Student: The target is 7,8-dihydroneopterin aldolase from Filimonas: MLTIHLNKLRFFAYHGLYEEETVAGEEFELDVHLQYIPATLPIHHVKETVDYTGVYKLIKERMARPELFLETLAYHIAEDIFTNFPAVLSVDITVTKLRPPVVNFTGNISVQYVVNRSAV

The starting minibinder is: SNYRERIFTPREHPQAIIELEGGLVRLHAAERILIAKVARAGTRNLLDRLAANRQNIRETKLDLAAVKAQ

The predicted pose of the binder on its target:
């Protein structure tokens, strides 16, 4: 089983429950991990792996579409990945709000969604 | 939209100034929204959100000054 890591993806985006968040925007960091089983090892052709640049494009598109909840954002990213990359067996997404709108807050806030592809 | 591309690339000095100045414009727009909400019903939640927005304005001004000093 191989895991592809898209680490420390930075986006300025307008997600949030409060109206001022959707106007001001803020910085987010995503960590996305994908698991798949390669059909052959060693890998000799790009078609034998998951195209992580295509995965990144799906993530960009979702980050451009404001959501009220980070949980909803993570859910949609995972579903887009499963739909467009049939080889992906599991997704692990962490969405971090780097400067949450809380006075004197010294940390950050993250939502993590870990999900396996449903058997149908 | 180019706002997604700004987030995932390292900021160059002139680009950092443009982005911080744009951020201040948006934070002042958000401040005006919060001031209006507080005027209608000044709840503890809204007062805290206004204070957080004003803190972000101050911190962004400091970041801008630091970038300009380089």
């Amino acid at each position: 089983m191989l895991t592809i890591h898209l680490n420390k993806l930075r986006f300025f985006a307008y997600h949030g429950l409060y109206e001022e968040e959707t106007v001001a925007g803020e910085e987010f960091e995503l960590d996305v991990h994908l698991q798949y089983i390669p059909a052959t090892l060693p890998i000799h052709h790009v078609k034998e792996t998951v195209d992580y640049t295509g995965v990144y494009k799906l993530i960009k598109e979702r980050m451009a579409r404001p959501e009220l909840f980070l949980e909803t954002l993570a859910y949609h990213i995972a579903e887009d990945i499963f739909t467009n990359f049939p080889a992906v067996l599991s997704v692990d997404i962490t969405v971090t709000k780097l400067r949450p709108p809380v006075v004197n807050f010294t940390g950050n806030i993250s939502v993590q969604y870990v999900v396996n592809r449903s058997a149908v | 939209s180019n706002y997604r591309e700004r987030i995932f690339t390292p900021r160059e000095h002139p680009q950092a100034i443009i982005e911080l100045e744009g951020g201040l414009v948006r934070l002042h727009a958000a401040e005006r929204i919060l001031i209006a909400k507080v005027a209608r019903a000044g709840t503890r939640n809204l007062l805290d959100r206004l204070a957080a927005n004003r803190q972000n304005i101050r911190e962004t001004k400091l970041d801008l000054a630091a970038v300009k000093a380089q």

All structures and effects here come from comparing computed models, not from measurement.

If we introduce N53Y, should we expect the binder to improve?

Tutor: Yes, improvement is expected. Asn53, in the binder's third helix, has no steady partner, whereas tyrosine rests against the target's Glu20, Ala24 and Pro101. Its ring probably fills space between a target helix and loop. The binder shifts, losing hydrogen bonds to the target's Tyr14 and Tyr18 but gaining one to Asn104. This mutant becomes the parent sequence.

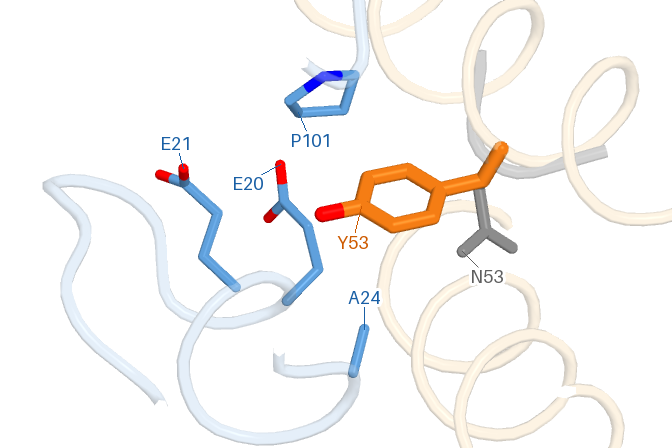
N53Y near the target's Glu20, Ala24 and Pro101, with the old side chain gray, the new one orange and target residues blue. Each close-up shows one of several predicted models, with close polar atoms joined by dashes; the discussion ignores those that don't recur across predictions.

Student: How do R26M and D48G affect recognition of the target?

Tutor: Predicted recognition suffers badly, and the binder has no reliable placement. Arg26, in its second helix, lies against the target's Phe12, Tyr14 and Ala24 and hydrogen-bonds to the Ala24 backbone, which methionine's side chain cannot do. Asp48 only grazes the target's Val103, but glycine could weaken the third helix. Either change may be responsible.

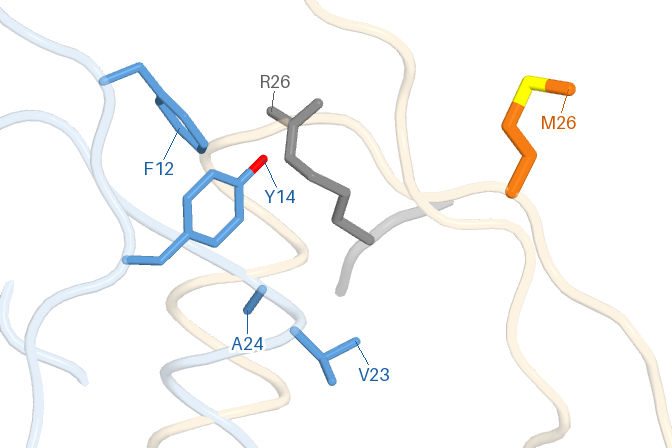
R26M overlaid on the parent's pose, near the target's Phe12, Tyr14 and Ala24.

Student: Does the Y53Q mutant still hold onto the target as well as before?

Tutor: No, it is predicted to hold less well. Glutamine only brushes the target's Glu20 and Ala24, Pro101 is out of contact, and the binder shifts. That supports a need for the broad ring, so Tyr53 stays.

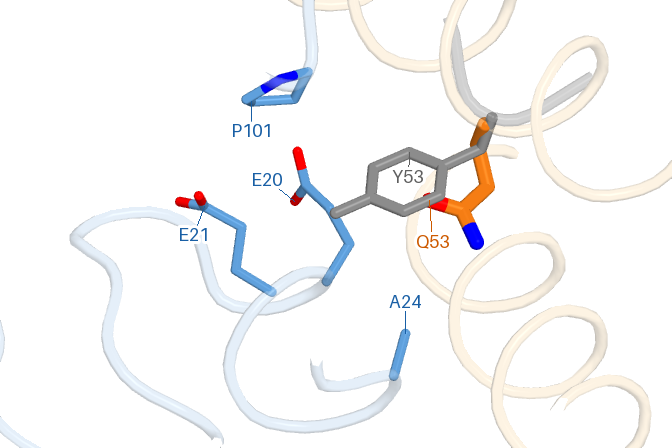
Y53Q beside the target's Glu20, Ala24 and Pro101.

Student: Should we expect A51L with T60P to improve the binder?

Tutor: No, expect a steep decline, with no dependable docking. Binder Ala51 and Thr60 only skim the target's Val103 and Arg99, respectively, so lost contacts explain little. Proline may disrupt the third helix, or leucine may crowd the interface.

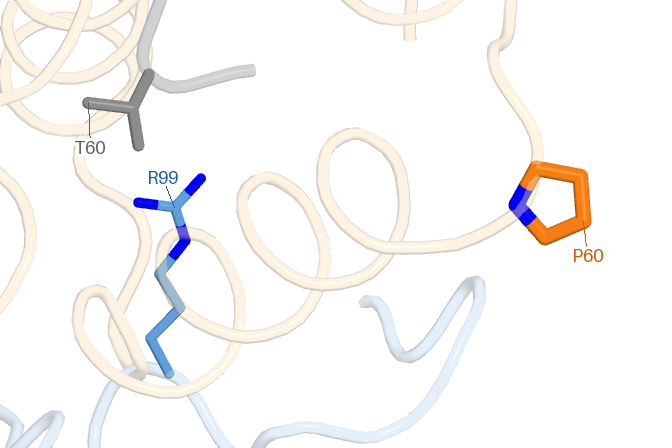
T60P overlaid on the parent's pose, near the target's Arg99.

Student: Can you help me understand the effect of N45R on recognition?

Tutor: Recognition suffers in the prediction. Asn45, in the binder's third helix, lightly touches the target's Tyr18, while arginine finds no lasting partner. Binder Lys37 gains a salt bridge to the target's Glu20, but binder Gln55 loses a hydrogen bond to Asn104. The contacts give no clear cause.

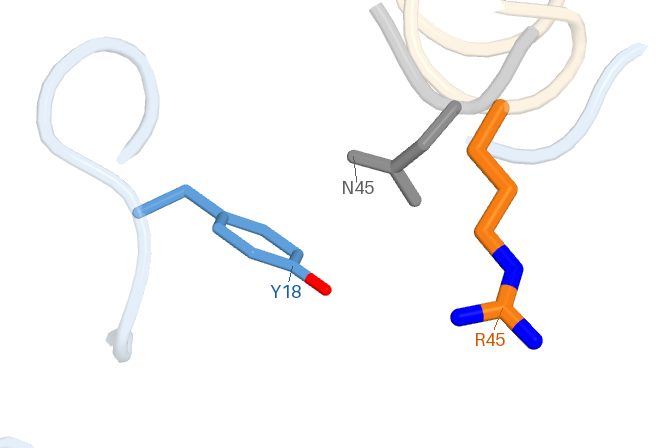
N45R beside the target's Tyr18.

Student: With A52V and N56Y, does the binder hold on as well?

Tutor: Yes, and it is predicted to hold even better. Both sit in the third helix. Valine keeps alanine's contacts with the target's Pro101 and Val102 and adds Val103. Tyrosine keeps asparagine's contact with the target's Arg99, adds Pro101 and hydrogen-bonds to the Pro100 backbone. Larger side chains seem to cover this mostly nonpolar loop better, although binder Gln55 loses its hydrogen bonds to Asn104. The changes share the credit, and both join the parent sequence.

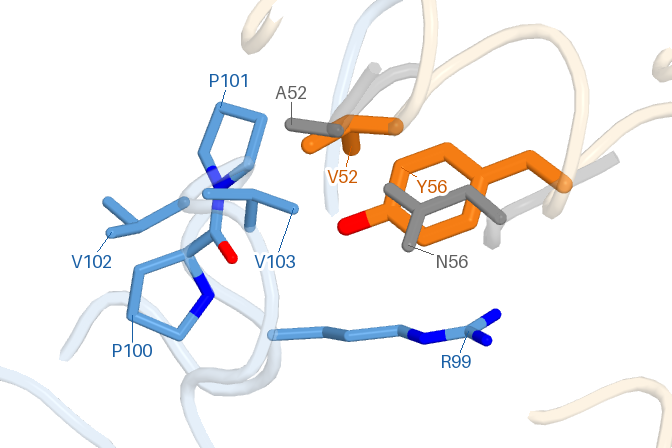
A52V and N56Y along the target's loop from Arg99 to Val103.

Student: If we introduce V52A and Y53V, should we expect improvement?

Tutor: No, expect a sharp decline and an uncertain binding position. Alanine offers less surface to the target's Pro101, Val102 and Val103, and valine probably cannot span Glu20, Ala24 and Pro101 as tyrosine does. Earlier designs tolerate Ala52, which casts suspicion on Y53V without isolating it.

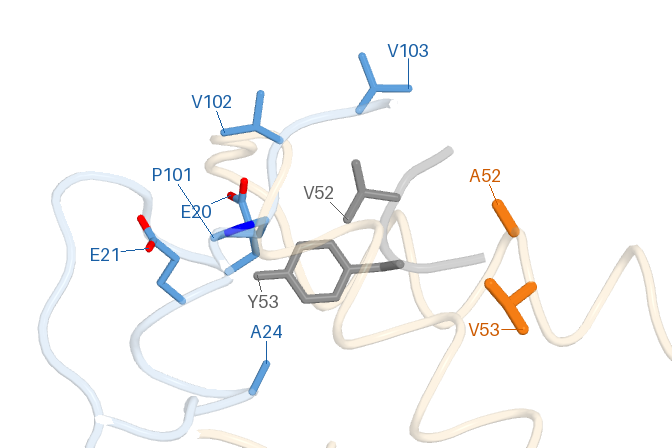
V52A and Y53V overlaid on the parent's pose, near the target's Glu20, Ala24 and Pro101 to Val103.

Student: What do R26K and L34Y do to recognition?

Tutor: Modelled recognition suffers greatly, with no convincing arrangement. Lysine keeps the charge but lacks arginine's flat guanidinium group, which may suit the target's Phe12 and Tyr14. Leu34, also in the binder's second helix, leans on the target's Glu20, where tyrosine may be too bulky.

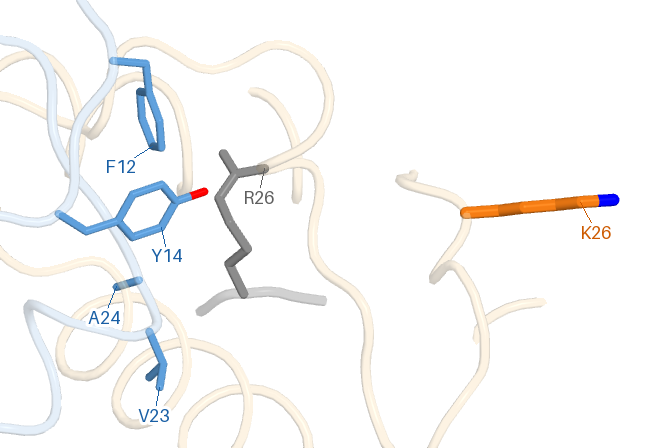
R26K overlaid on the parent's pose, near the target's Phe12, Tyr14 and Ala24.

Student: Does the mutant with S1G and Y56F keep its hold?

Tutor: No, its predicted hold is far weaker. Position 1, in the binder's terminal loop, makes only glancing contact before and after. Phe56 still meets the target's Arg99 but loses Pro101 and, lacking a hydroxyl, the bond to Pro100. The binder shifts, its Arg26 leaving the target's Phe12 and its Val52 leaving Val102. The hydroxyl may anchor the pose, though S1G could contribute.

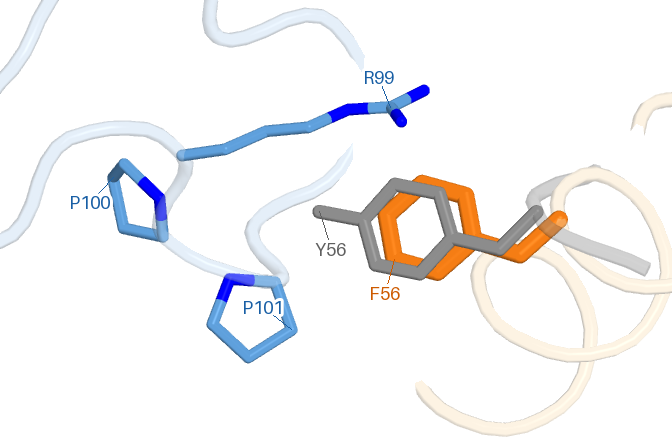
Y56F beside the target's Arg99, Pro100 and Pro101.

Student: Would L34R with D48F be expected to improve the binder?

Tutor: No, expect a large decline, without a trustworthy complex. In the parent sequence, Leu34 rests on the target's Glu20, and Asp48 now sits against its Val103. Arginine near glutamate and phenylalanine near valine sound compatible, but either larger side chain might not fit.

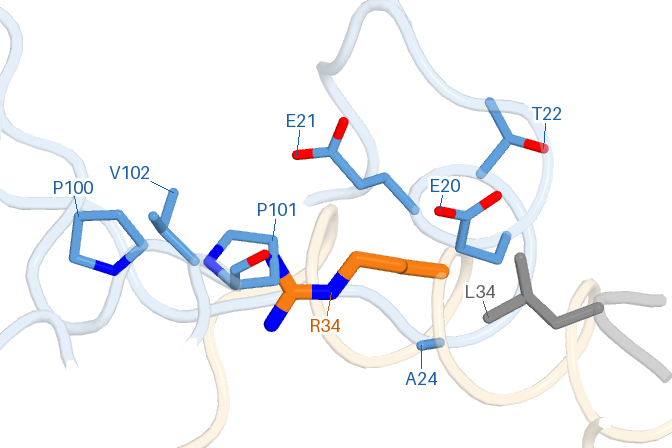
L34R overlaid on the parent's pose, with the target's Glu20, Glu21 and Pro101.

Student: How is recognition affected by R26M with A30E?

Tutor: It is predicted to suffer severely, leaving the placement unclear. Methionine again removes the hydrogen bond to the target's Ala24. Binder Ala30, a helical turn along, sits against the target's Glu20, so glutamate could bring both crowding and charge repulsion. Their effects cannot be separated.

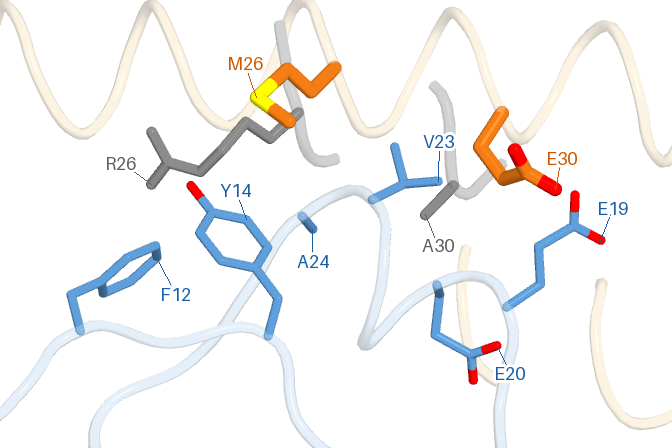
R26M and A30E with the target's Phe12, Tyr14, Glu20 and Ala24.

Student: Does the binder hold on as well with L34F and R49I?

Tutor: No, the computed hold is much poorer, with no settled pose. Arg49, in the binder's third helix, lies against the target's Tyr18 and forms a salt bridge with Glu20. Isoleucine cannot supply that charge, and Phe34 may crowd the same glutamate.

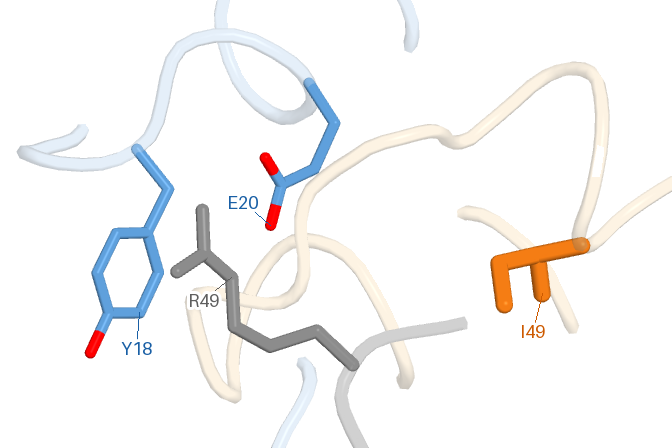
R49I overlaid on the parent's pose, near the target's Tyr18 and Glu20.

Student: Should we expect improvement from S1G alone?

Tutor: No, expect no meaningful change. Serine grazes the target's Phe12 and glycine its Arg99, so this end seems to matter little. That points to Y56F as the likely cause of the pair's decline. The parent sequence keeps Ser1.

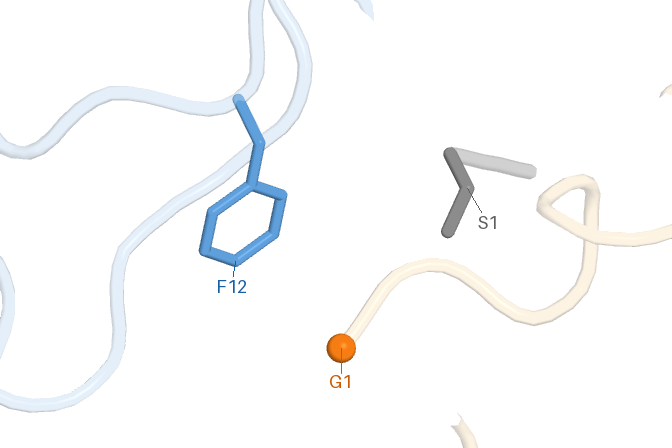
S1G with the target's Phe12, the old binder overlaid on the new pose.

Student: What is the effect of K37L on recognition?

Tutor: Predicted recognition suffers heavily, and the binder finds no reliable position. Lys37, in its second helix, forms a salt bridge with the target's Glu19, which leucine cannot replace. As the only change, it suggests that this charge pairing matters greatly.

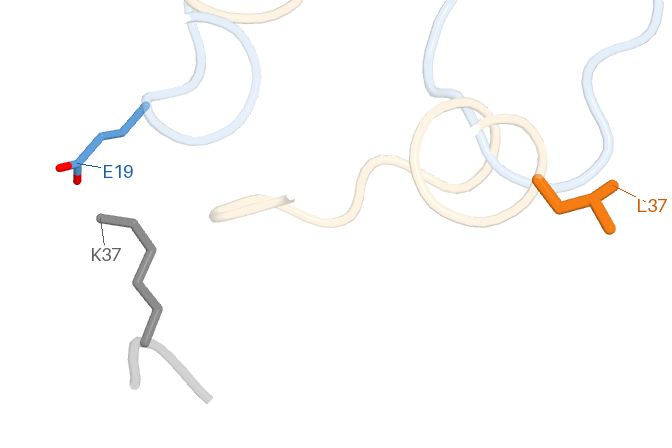
K37L overlaid on the parent's pose, near the target's Glu19.

Student: Does the mutant with I33K and L34Y hold on as well as before?

Tutor: No, it is predicted to hold far less well, and its docking is uncertain. Binder Ile33 nestles against the target's Glu19 and Val23. Lysine might pair with the glutamate but would probably cover the valine poorly. Tyr34 may again be too large beside the target's Glu20.

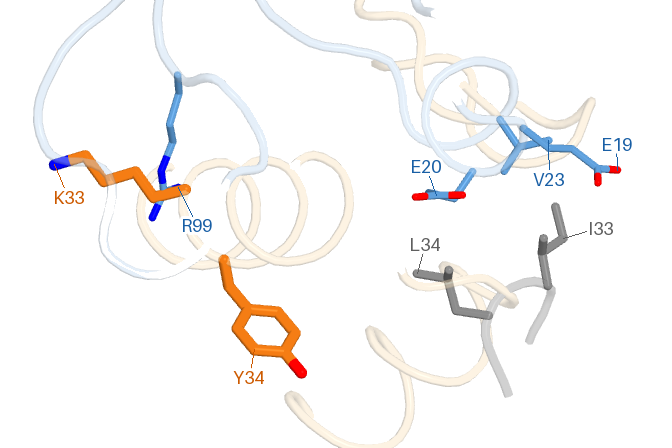
I33K and L34Y overlaid on the parent's pose, near the target's Glu19, Glu20 and Val23.

Student: If we introduce A30G and Y56V, should the binder improve?

Tutor: No, expect a major decline, with no credible placement. Glycine removes the methyl group touching the target's Glu20 and may loosen the second helix. Valine lacks the ring that covers the target's Arg99 and Pro101, and the hydroxyl that can bond to Pro100. Both could contribute.

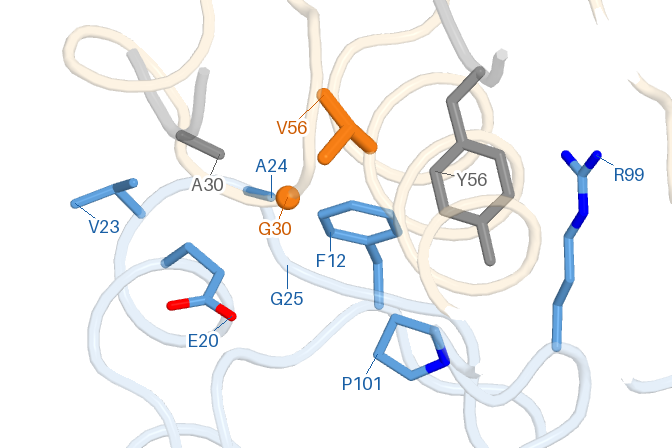
A30G and Y56V overlaid on the parent's pose, near the target's Glu20, Arg99 and Pro101.

Student: How do L27F and R49L affect recognition?

Tutor: Recognition falls sharply in the prediction, and the pose is unresolved. Leu27, in the binder's second helix, just brushes the target's Ala24, and a ring there might clash. Leu49 cannot form the salt bridge to the target's Glu20. This echoes R49I, though neither is tested alone.

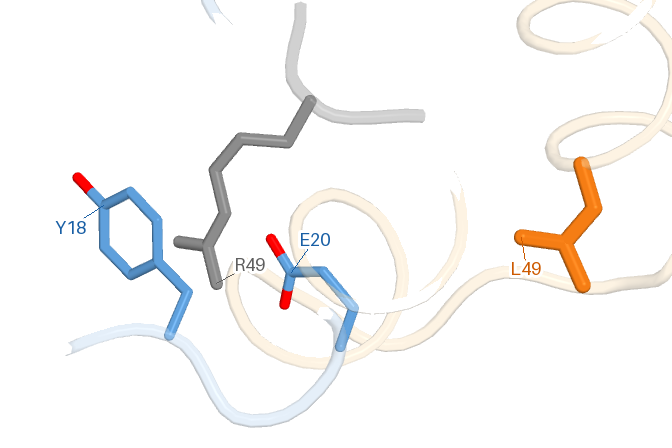
R49L overlaid on the parent's pose, near the target's Tyr18 and Glu20.

Student: Does the R49K mutant hold on as well?

Tutor: No, it is predicted to hold less well. Lysine keeps the salt bridge to the target's Glu20, adds one to Glu21 and reaches Pro101, but leaves Tyr18. Binder Tyr56 also loses its bond to the target's Pro100, and binder Lys37 switches from Glu19 to Glu20. Charge alone seems insufficient, so Arg49 stays.

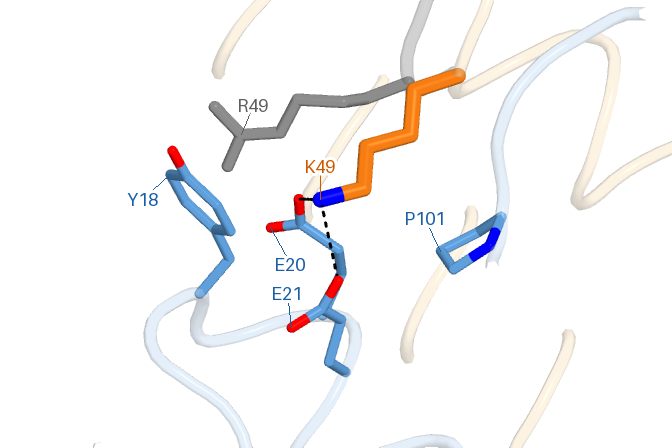
R49K among the target's Tyr18, Glu20, Glu21 and Pro101.

Student: Which design comes out best overall?

Tutor: The one with A52V, N53Y and N56Y, which is predicted to bind far better than the start, with a confidently modelled interface: SNYRERIFTPREHPQAIIELEGGLVRLHAAERILIAKVARAGTRNLLDRLAVYRQYIRETKLDLAAVKAQ

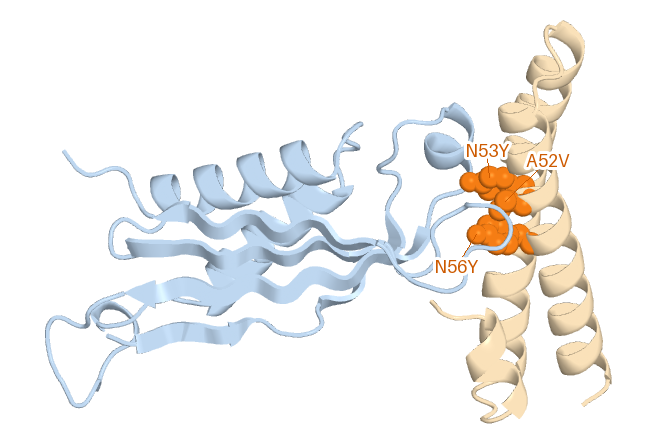
The final complex, with the target pale blue, the binder pale orange and side chains that differ from the start as orange spheres.

Student: What does this target want from a binder?

Tutor: The predictions favor close coverage of its loop from Arg99 to Val103 by the binder's third helix. Tyr53 spans the target's Glu20, Ala24 and Pro101, Val52 meets the loop's nonpolar side chains, and Tyr56 supplies a ring and a bond to the Pro100 backbone. Binder Asp48 touches the target's Val103, and binder Glu59 pairs with Arg99.

They also favor positive partners for the target's glutamates: binder Lys37 for Glu19, and binder Arg49 for Glu20 and neighbouring Tyr18. On the second helix, they favor Arg26 against the target's Phe12, Tyr14 and Ala24, with small Ala30 and aliphatic Ile33 and Leu34 along the target's helix, although evidence for these comes from paired changes.

The models argue against shrinking either tyrosine, dropping the Tyr56 hydroxyl, replacing Lys37 or Arg49, and putting arginine at 45. More tentatively, they disfavor extra bulk at 34 and glycine or proline within the helices.